A valine flanked by acidic residues marks this site on the target, a DUF302 domain-containing protein. The valine sits on a helix, and the site continues through a short loop and along a strand to the start of another helix.

The target sequence is: MDPFFIRDTPKSFEETSSALQEAVVDQDFGVLAVHDLGNTLRSKGLPFPEQCRIFEVCNPQQAAAVLSTTMALSLALPCRISVYTEAGQTRLGMIRPEAMLAGRSADPALKEVARAVESSTTAIIEAAAA

The starting design is an 86-residue minibinder: SRERYERFLRAVDELIDLLRRLFRERGNTEQLEEVEKAARRYRNGDREDIEAAFDGLLFIAMGELDFTDEEKQQAKAIYRRGIRAL

Structure prediction before any mutation:
Amino acid sequence: MDPFFIRDTPKSFEETSSALQEAVVDQDFGVLAVHDLGNTLRSKGLPFPEQCRIFEVCNPQQAAAVLSTTMALSLALPCRISVYTEAGQTRLGMIRPEAMLAGRSADPALKEVARAVESSTTAIIEAAAA
Amino acid sequence: SRERYERFLRAVDELIDLLRRLFRERGNTEQLEEVEKAARRYRNGDREDIEAAFDGLLFIAMGELDFTDEEKQQAKAIYRRGIRAL
């Protein structure tokens, strides 16, 4: 299984970023941080022509449930969704929450939470891409 | 546009005012301080700081167990209006 979940979108980079922020709220997630990595690299004088913006997103109740199971999962939180351009195409995606847990735990409660988080983050990405 | 950005700033003000009211009513001085921290970032910051403050204000509202569903929906509606203006 591909650990990346990626969608192409016909929207511009900025339109996709706005749609993503709305989709996050629609799924009862919030935005913890936004990193405009493309601008940061260019501000350092590096030749970096693409746009890249990384959104750290979180549902507080789901995060509390995950961390109540094991604090080691703080290493995988919060969920990160990137919006970026590549060869004239706007895309957005993430590493699948289930892929982050692959081979790390047989605990069925953790697998169920990861599946629920992935269902939400998949819906967020698909809504933003539409 | 300048008009769209002004609409965004009004949404930031609305969310601050909403959260101030809700936390004052509850006597929640700890969360009220977090709202005031975001408000200072809004007043003193550049555009990126203001957008980050707006995101933080919504996250405060979404994490609050004492807010009703209606109060959370009010915060979300303000946030959507602000994002749509950008």

Nothing here is measured in a laboratory: the structures are computed, and each effect is judged by how a prediction model rates the interface. Each round changes the template, meaning the best design so far, and is compared with it.

## Round 1: Ile83 and Arg84

The binder's fourth helix receives threonine in place of Ile83 and histidine in place of Arg84. The isoleucine rests against the target's Ser18 and Gln21, and the arginine forms a salt bridge with its Glu22.

Predicted affinity is lower, and the model cannot place the variant reliably. Reduced packing or a lost charge pair could be responsible.

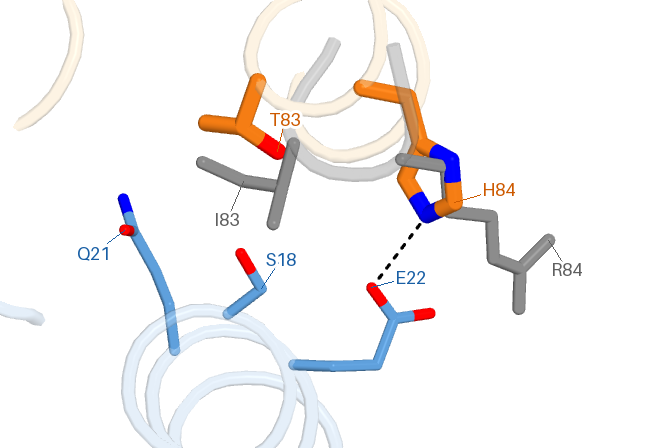
Threonine at 83 and histidine at 84 near the target's Ser18, Gln21 and Glu22, with old side chains gray, new ones orange and target residues blue. In every panel, a dashed line is a polar contact in that particular model; the description keeps to bonds found in a majority of the models.

## Round 2: Glu51 and Asp55

The third helix takes leucine in place of Glu51, which has no steady target contact, and alanine in place of Asp55, which touches the target's strand at Val31.

The result is a predicted loss, with no dependable binding arrangement. Alanine may be too short to reach that valine, although neither change is tested alone.

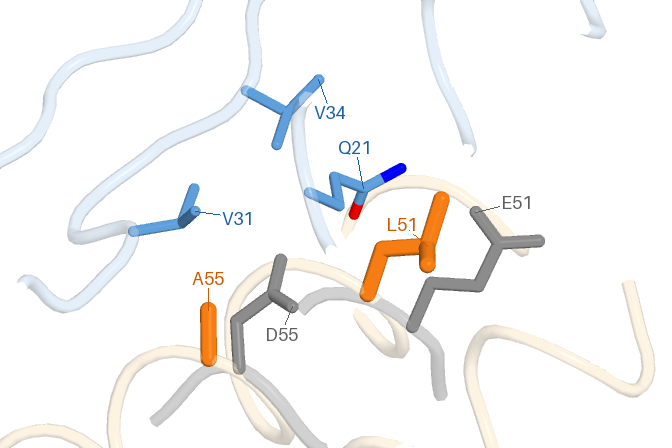
Leucine at 51 and alanine at 55, with the target's Gln21, Val31 and Val34.

## Round 3: Phe59

Alanine in place of Phe59 removes a third-helix ring that lies against the target's Gly30, Leu32, Cys58 and Pro60.

By the model, this variant is less likely to bind, and its position is uncertain. With its present neighbors, the ring appears to supply nonpolar packing that a methyl group cannot match.

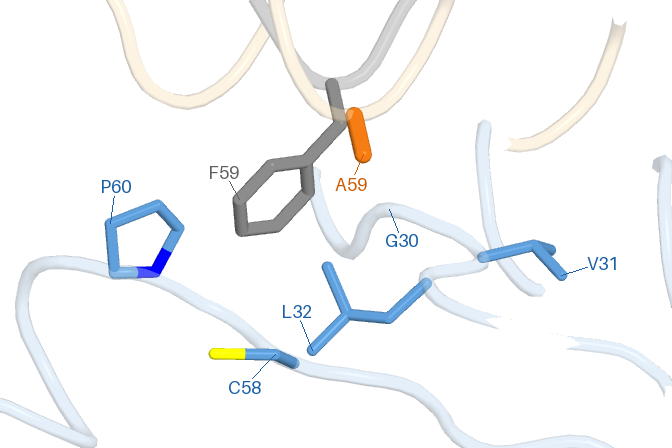
Alanine in place of Phe59, beside the target's Gly30, Leu32, Cys58 and Pro60.

## Round 4: Ile83 and Arg84

Tyrosine in place of Ile83 accompanies histidine in place of Arg84. The original pair covers Ser18, Gln21 and Glu22 on the target helix.

Predicted affinity falls, and no reliable complex emerges. Tyrosine may be too bulky, but the histidine shared with round 1 could explain both results.

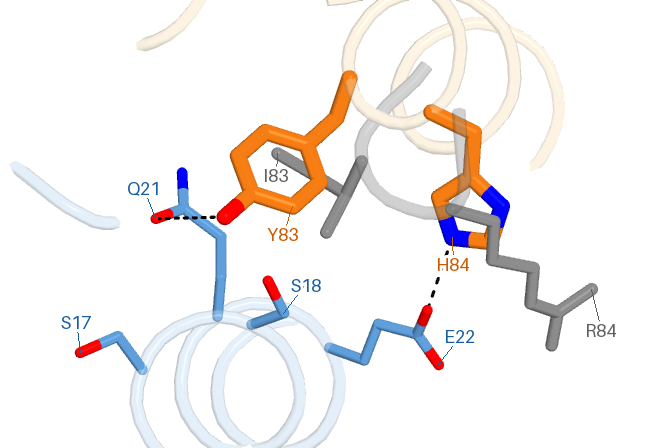
Tyrosine at 83 and histidine at 84, near the target's Ser18, Gln21 and Glu22.

## Round 5: Tyr79

The fourth helix receives leucine in place of Tyr79, which hydrogen-bonds to the target's Gln21 and leans on its Val25.

A predicted loss follows, without a settled placement. Leucine is shorter and lacks a hydroxyl, suggesting that tyrosine's reach, its hydrogen bond or both matter.

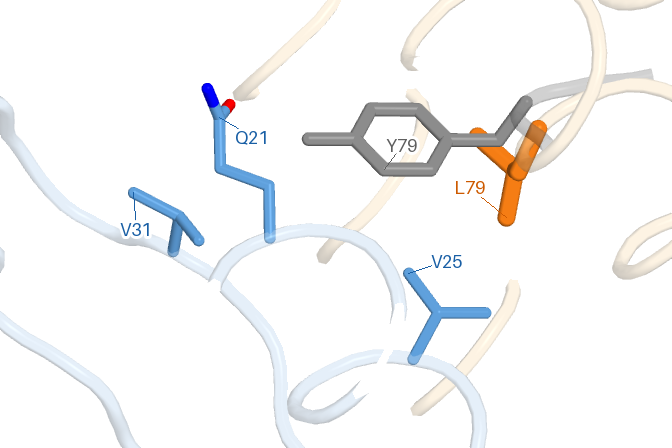
Leucine in place of Tyr79, with the target's Gln21, Val25 and Val31.

## Round 6: Asp55 and Gly56

Alanine in place of Asp55 returns, now with asparagine in place of Gly56. The aspartate meets the target's Val31, while the glycine has no regular partner.

The model rates binding as less likely and leaves the arrangement unresolved. Two losses now share Ala55, which casts suspicion on it without isolating it.

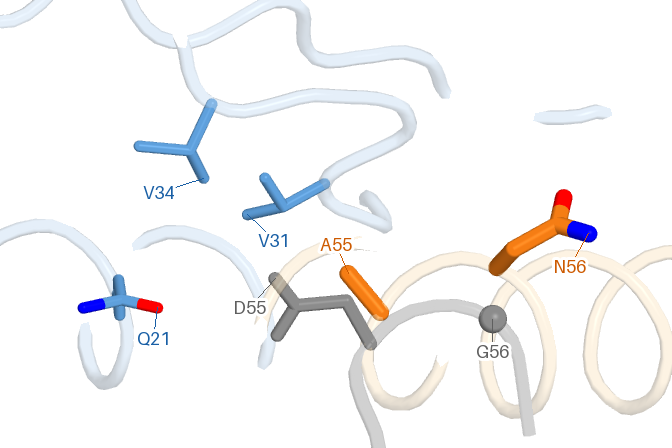
Alanine at 55 and asparagine at 56, with the target's Gln21, Val31 and Val34.

## Round 7: Phe59, Tyr79 and Ile83

This variant has methionine in place of both Phe59 and Tyr79, and phenylalanine in place of Ile83. Phe59 covers the target's patch around Leu32 and Pro60, and the other two line the target helix around Gln21.

Predicted affinity is lower, with no trustworthy contacts to inspect. Methionine cannot reproduce Tyr79's hydrogen bond, which is one possible cause among several.

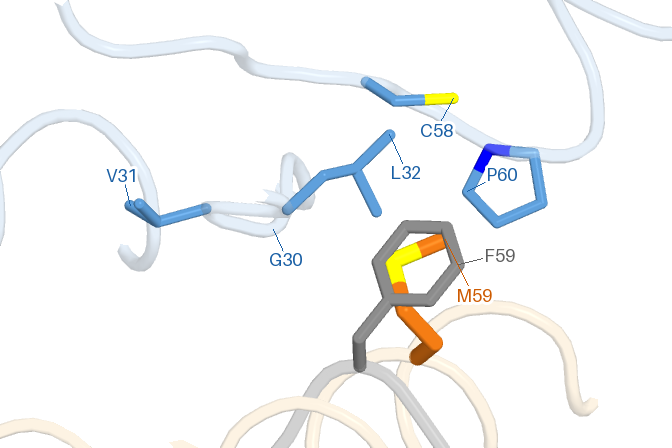
Methionine in place of Phe59, beside the target's Gly30, Leu32, Cys58 and Pro60.

## Round 8: Arg80

The template, still the starting design, takes lysine in place of Arg80, a fourth-helix residue that forms a salt bridge with the target's Asp26.

This brings a predicted gain, and Lys80 is carried forward. Lysine makes the same salt bridge, so the contacts do not explain the difference. Its smaller charged group may simply fit better.

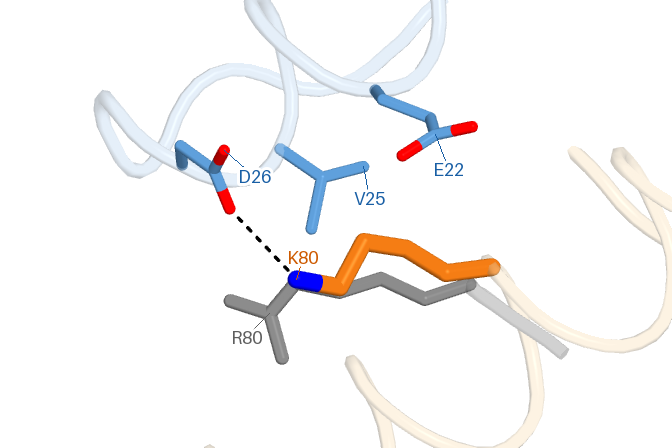
Lysine in place of Arg80, with the target's Glu22, Val25 and Asp26.

## Round 9: Arg84

Valine in place of Arg84 exchanges a long, positive side chain for a short, nonpolar one. The arginine lies along the target's Glu22 and pairs with its charge.

Predicted affinity drops, and the template stays. Valine only grazes the glutamate, so the missing salt bridge and packing are the likely cost.

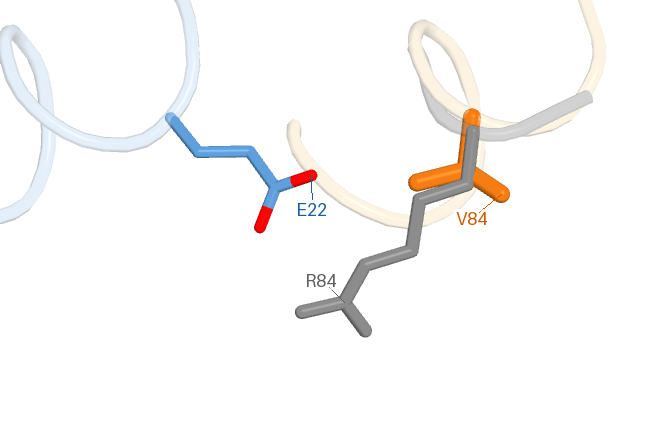
Valine in place of Arg84, opposite the target's Glu22.

## Round 10: Leu58, Met62 and Ile83

Tyrosine goes in place of both Leu58 and Met62 on the third helix, and serine in place of Ile83. Leu58 touches the target's Val25, Met62 brushes its Asp28, Pro60 and Gln61, and Ile83 meets its Gln21.

The predicted loss is large, and the model finds no convincing fit. Two new rings may crowd the interface, while serine offers less packing surface than isoleucine.

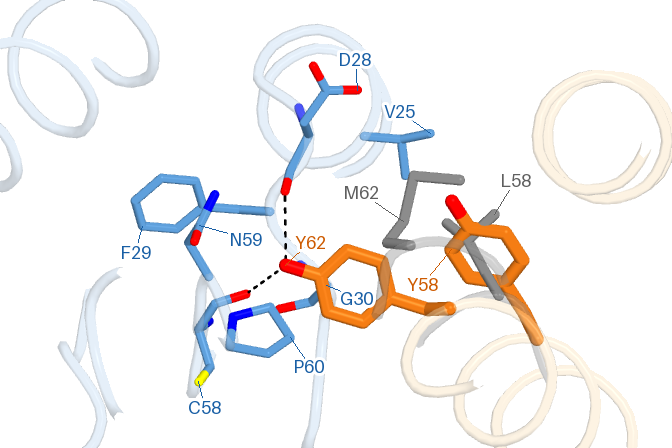
Tyrosines at 58 and 62, near the target's Val25, Asp28, Phe29 and Pro60.

## Round 11: Asp55, Leu65 and Lys80

The changes are phenylalanine in place of Asp55, serine in place of the loop residue Leu65, and tyrosine in place of Lys80. The old residues contact the target's Val31, Gln61 and Asp26, respectively.

By the model, binding is far less likely, and the geometry is unclear. Tyrosine cannot keep the salt bridge, though either companion change could also contribute.

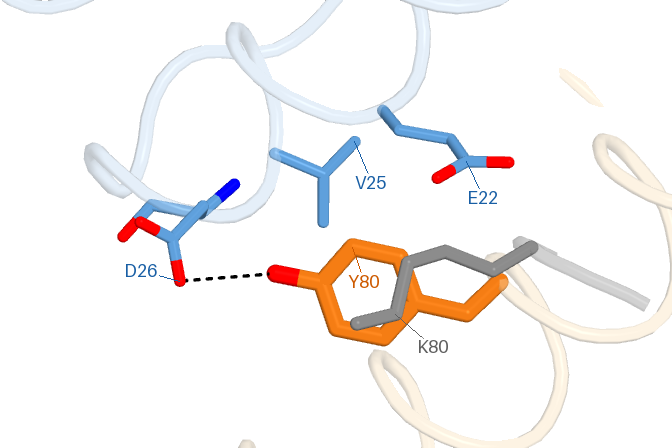
Tyrosine in place of Lys80, with the target's Glu22, Val25 and Asp26.

## Round 12: Lys76

The fourth helix takes phenylalanine in place of Lys76, which rests on the target's Val25 and forms a salt bridge with its Asp28.

Predicted affinity is much lower, and the binder has no well-defined position. Lysine probably suits this spot because it combines a flexible hydrocarbon stem with a charged tip, whereas phenylalanine is bulky and neutral.

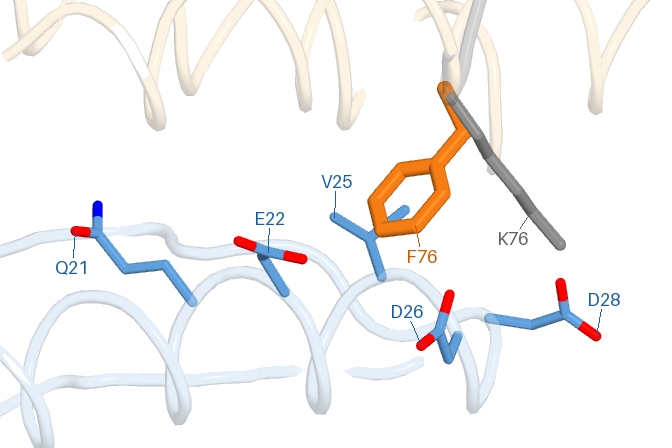
Phenylalanine in place of Lys76, laid onto the template's pose near the target's Val25 and Asp28.

## Round 13: Leu65 and Arg84

Phenylalanine in place of Leu65 comes with glutamine in place of Arg84. The leucine sits against the target's Gln61, and the arginine pairs with its Glu22.

Together they give a predicted loss. Phe65 makes only glancing contact with the target's Gln61, while Gln84 packs against the glutamate and hydrogen-bonds to it. A neutral hydrogen bond may be worth less than a salt bridge here, or the looser loop contact may be responsible.

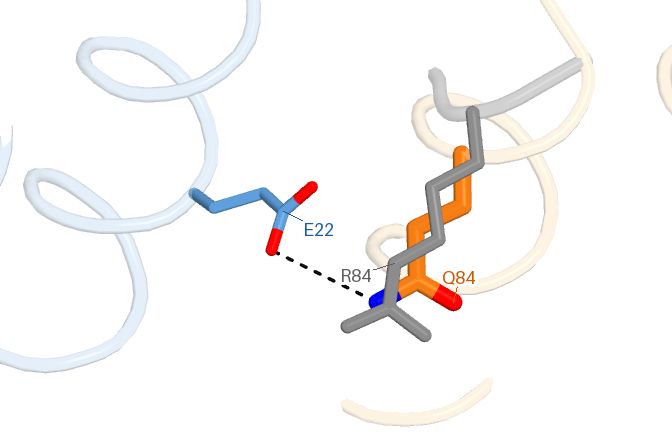
Glutamine in place of Arg84, opposite the target's Glu22.

## Round 14: Asp55 and Leu58

The third helix receives asparagine in place of Asp55, which touches the target's Val31, and alanine in place of Leu58, which touches its Val25.

Predicted affinity is much higher, and both changes enter the template. Asn55 keeps the contact with the target's Val31, while Ala58 has no steady partner. Elsewhere, Met62 now packs against the target's Val25 and Phe29, and Lys76 hydrogen-bonds to that valine's backbone.

Trimming the leucine may let its neighbors settle closer. Asparagine also removes a negative charge near an acidic site without shortening the side chain. The two effects cannot be separated here.

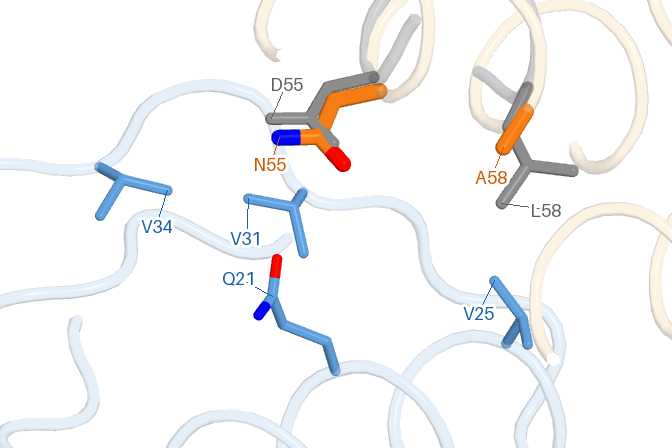
Asparagine at 55 and alanine at 58, with the target's Gln21, Val25 and Val31.

## Round 15: Gly56, Phe59 and Asp69

Alanine goes in place of both Gly56 and Phe59, and proline in place of Asp69 on the fourth helix. Only Phe59 steadily contacts the target, at its Gly30, Leu32, Cys58 and Pro60.

The model finds this variant more likely to bind, and it becomes the template. Ala59 touches just the target's Gly30, Ala56 and Pro69 make no lasting contact, and Lys76 loses its backbone hydrogen bond.

These contacts do not explain the gain. Alanine favors helices more than glycine does, and proline can suit a helix's beginning, so the fold may be steadier. Since Ala59 alone gives a loss in round 3, the ring's value apparently depends on the surrounding sequence.

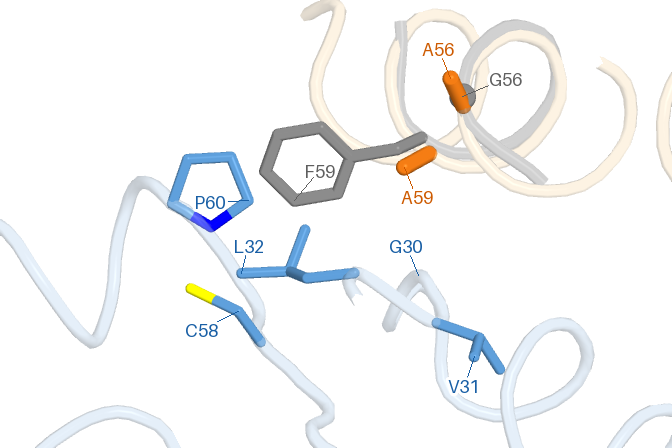
Alanines at 56 and 59, with the target's Gly30, Leu32, Cys58 and Pro60.

## Round 16: Gly63, Lys72 and Arg84

Leucine goes in place of both Gly63 and Arg84, and histidine in place of Lys72. Gly63, on the third helix, makes a backbone hydrogen bond with the target's Gln61. Lys72 and Arg84, on the fourth, form salt bridges with the target's Asp28 and Glu22.

A large predicted loss leaves the template unchanged. Leu63 reaches the target's Leu32 and Pro60, but His72 has no steady contact and Leu84 scarcely meets the glutamate. Asn55 trades the target's Val31 for a hydrogen bond to its Gln21, Ala59 leaves the target's Gly30, and Lys80 picks up its Val25. The binder seems to shift, with new packing that probably cannot repay the lost polar interactions.

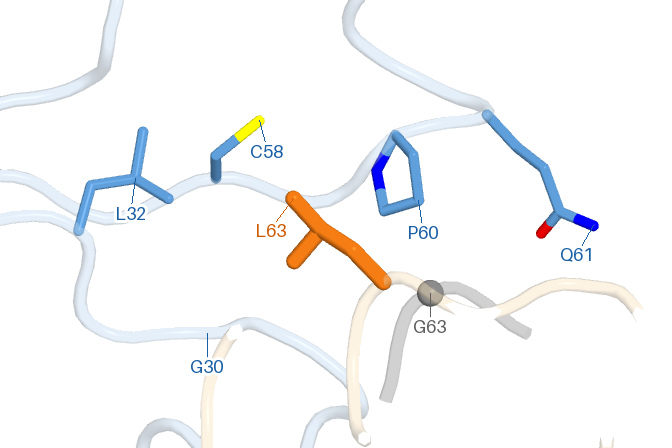
Leucine in place of Gly63, near the target's Leu32, Pro60 and Gln61.

## What the target wants

The best design overall comes from round 15, with predicted affinity far above that of the start. It carries Asn55, Ala56, Ala58, Ala59, Pro69 and Lys80.

Its sequence is: SRERYERFLRAVDELIDLLRRLFRERGNTEQLEEVEKAARRYRNGDREDIEAAFNALAAIAMGELDFTPEEKQQAKAIYKRGIRAL

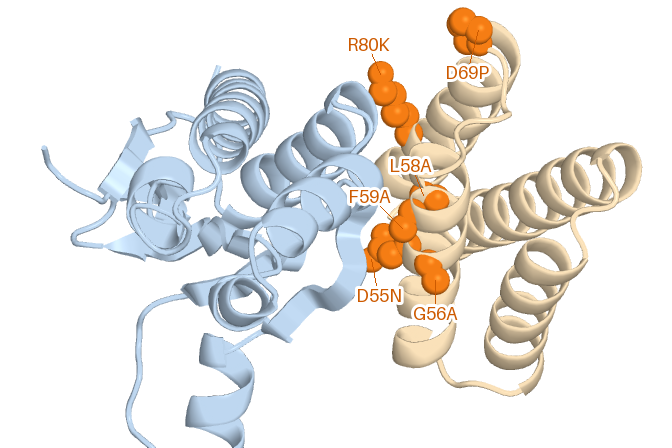
The final complex, with the target pale blue, the binder pale orange and side chains that differ from the start as orange spheres.

The predictions favor a fourth helix that answers the target's acids with positive charges: Lys72 and Lys76 for its Asp28, Lys80 for its Asp26, and Arg84 for its Glu22. Alongside these, Met62, Tyr79 and Lys76 cover the target's Val25, while Tyr79 hydrogen-bonds to its Gln21 and Ile83 packs nearby. Single changes support Lys76, Tyr79, Lys80 and Arg84 most directly.

On the third helix, the predictions favor neutral asparagine at 55 and small side chains at 58 and 59, though only as parts of combinations. Gly63 and the loop's Leu65 are retained against the target's Gln61. By the model, the changes to avoid are neutral replacements for the salt-bridging residues, loss of the tyrosine at 79 and, less certainly, added bulk along the third helix.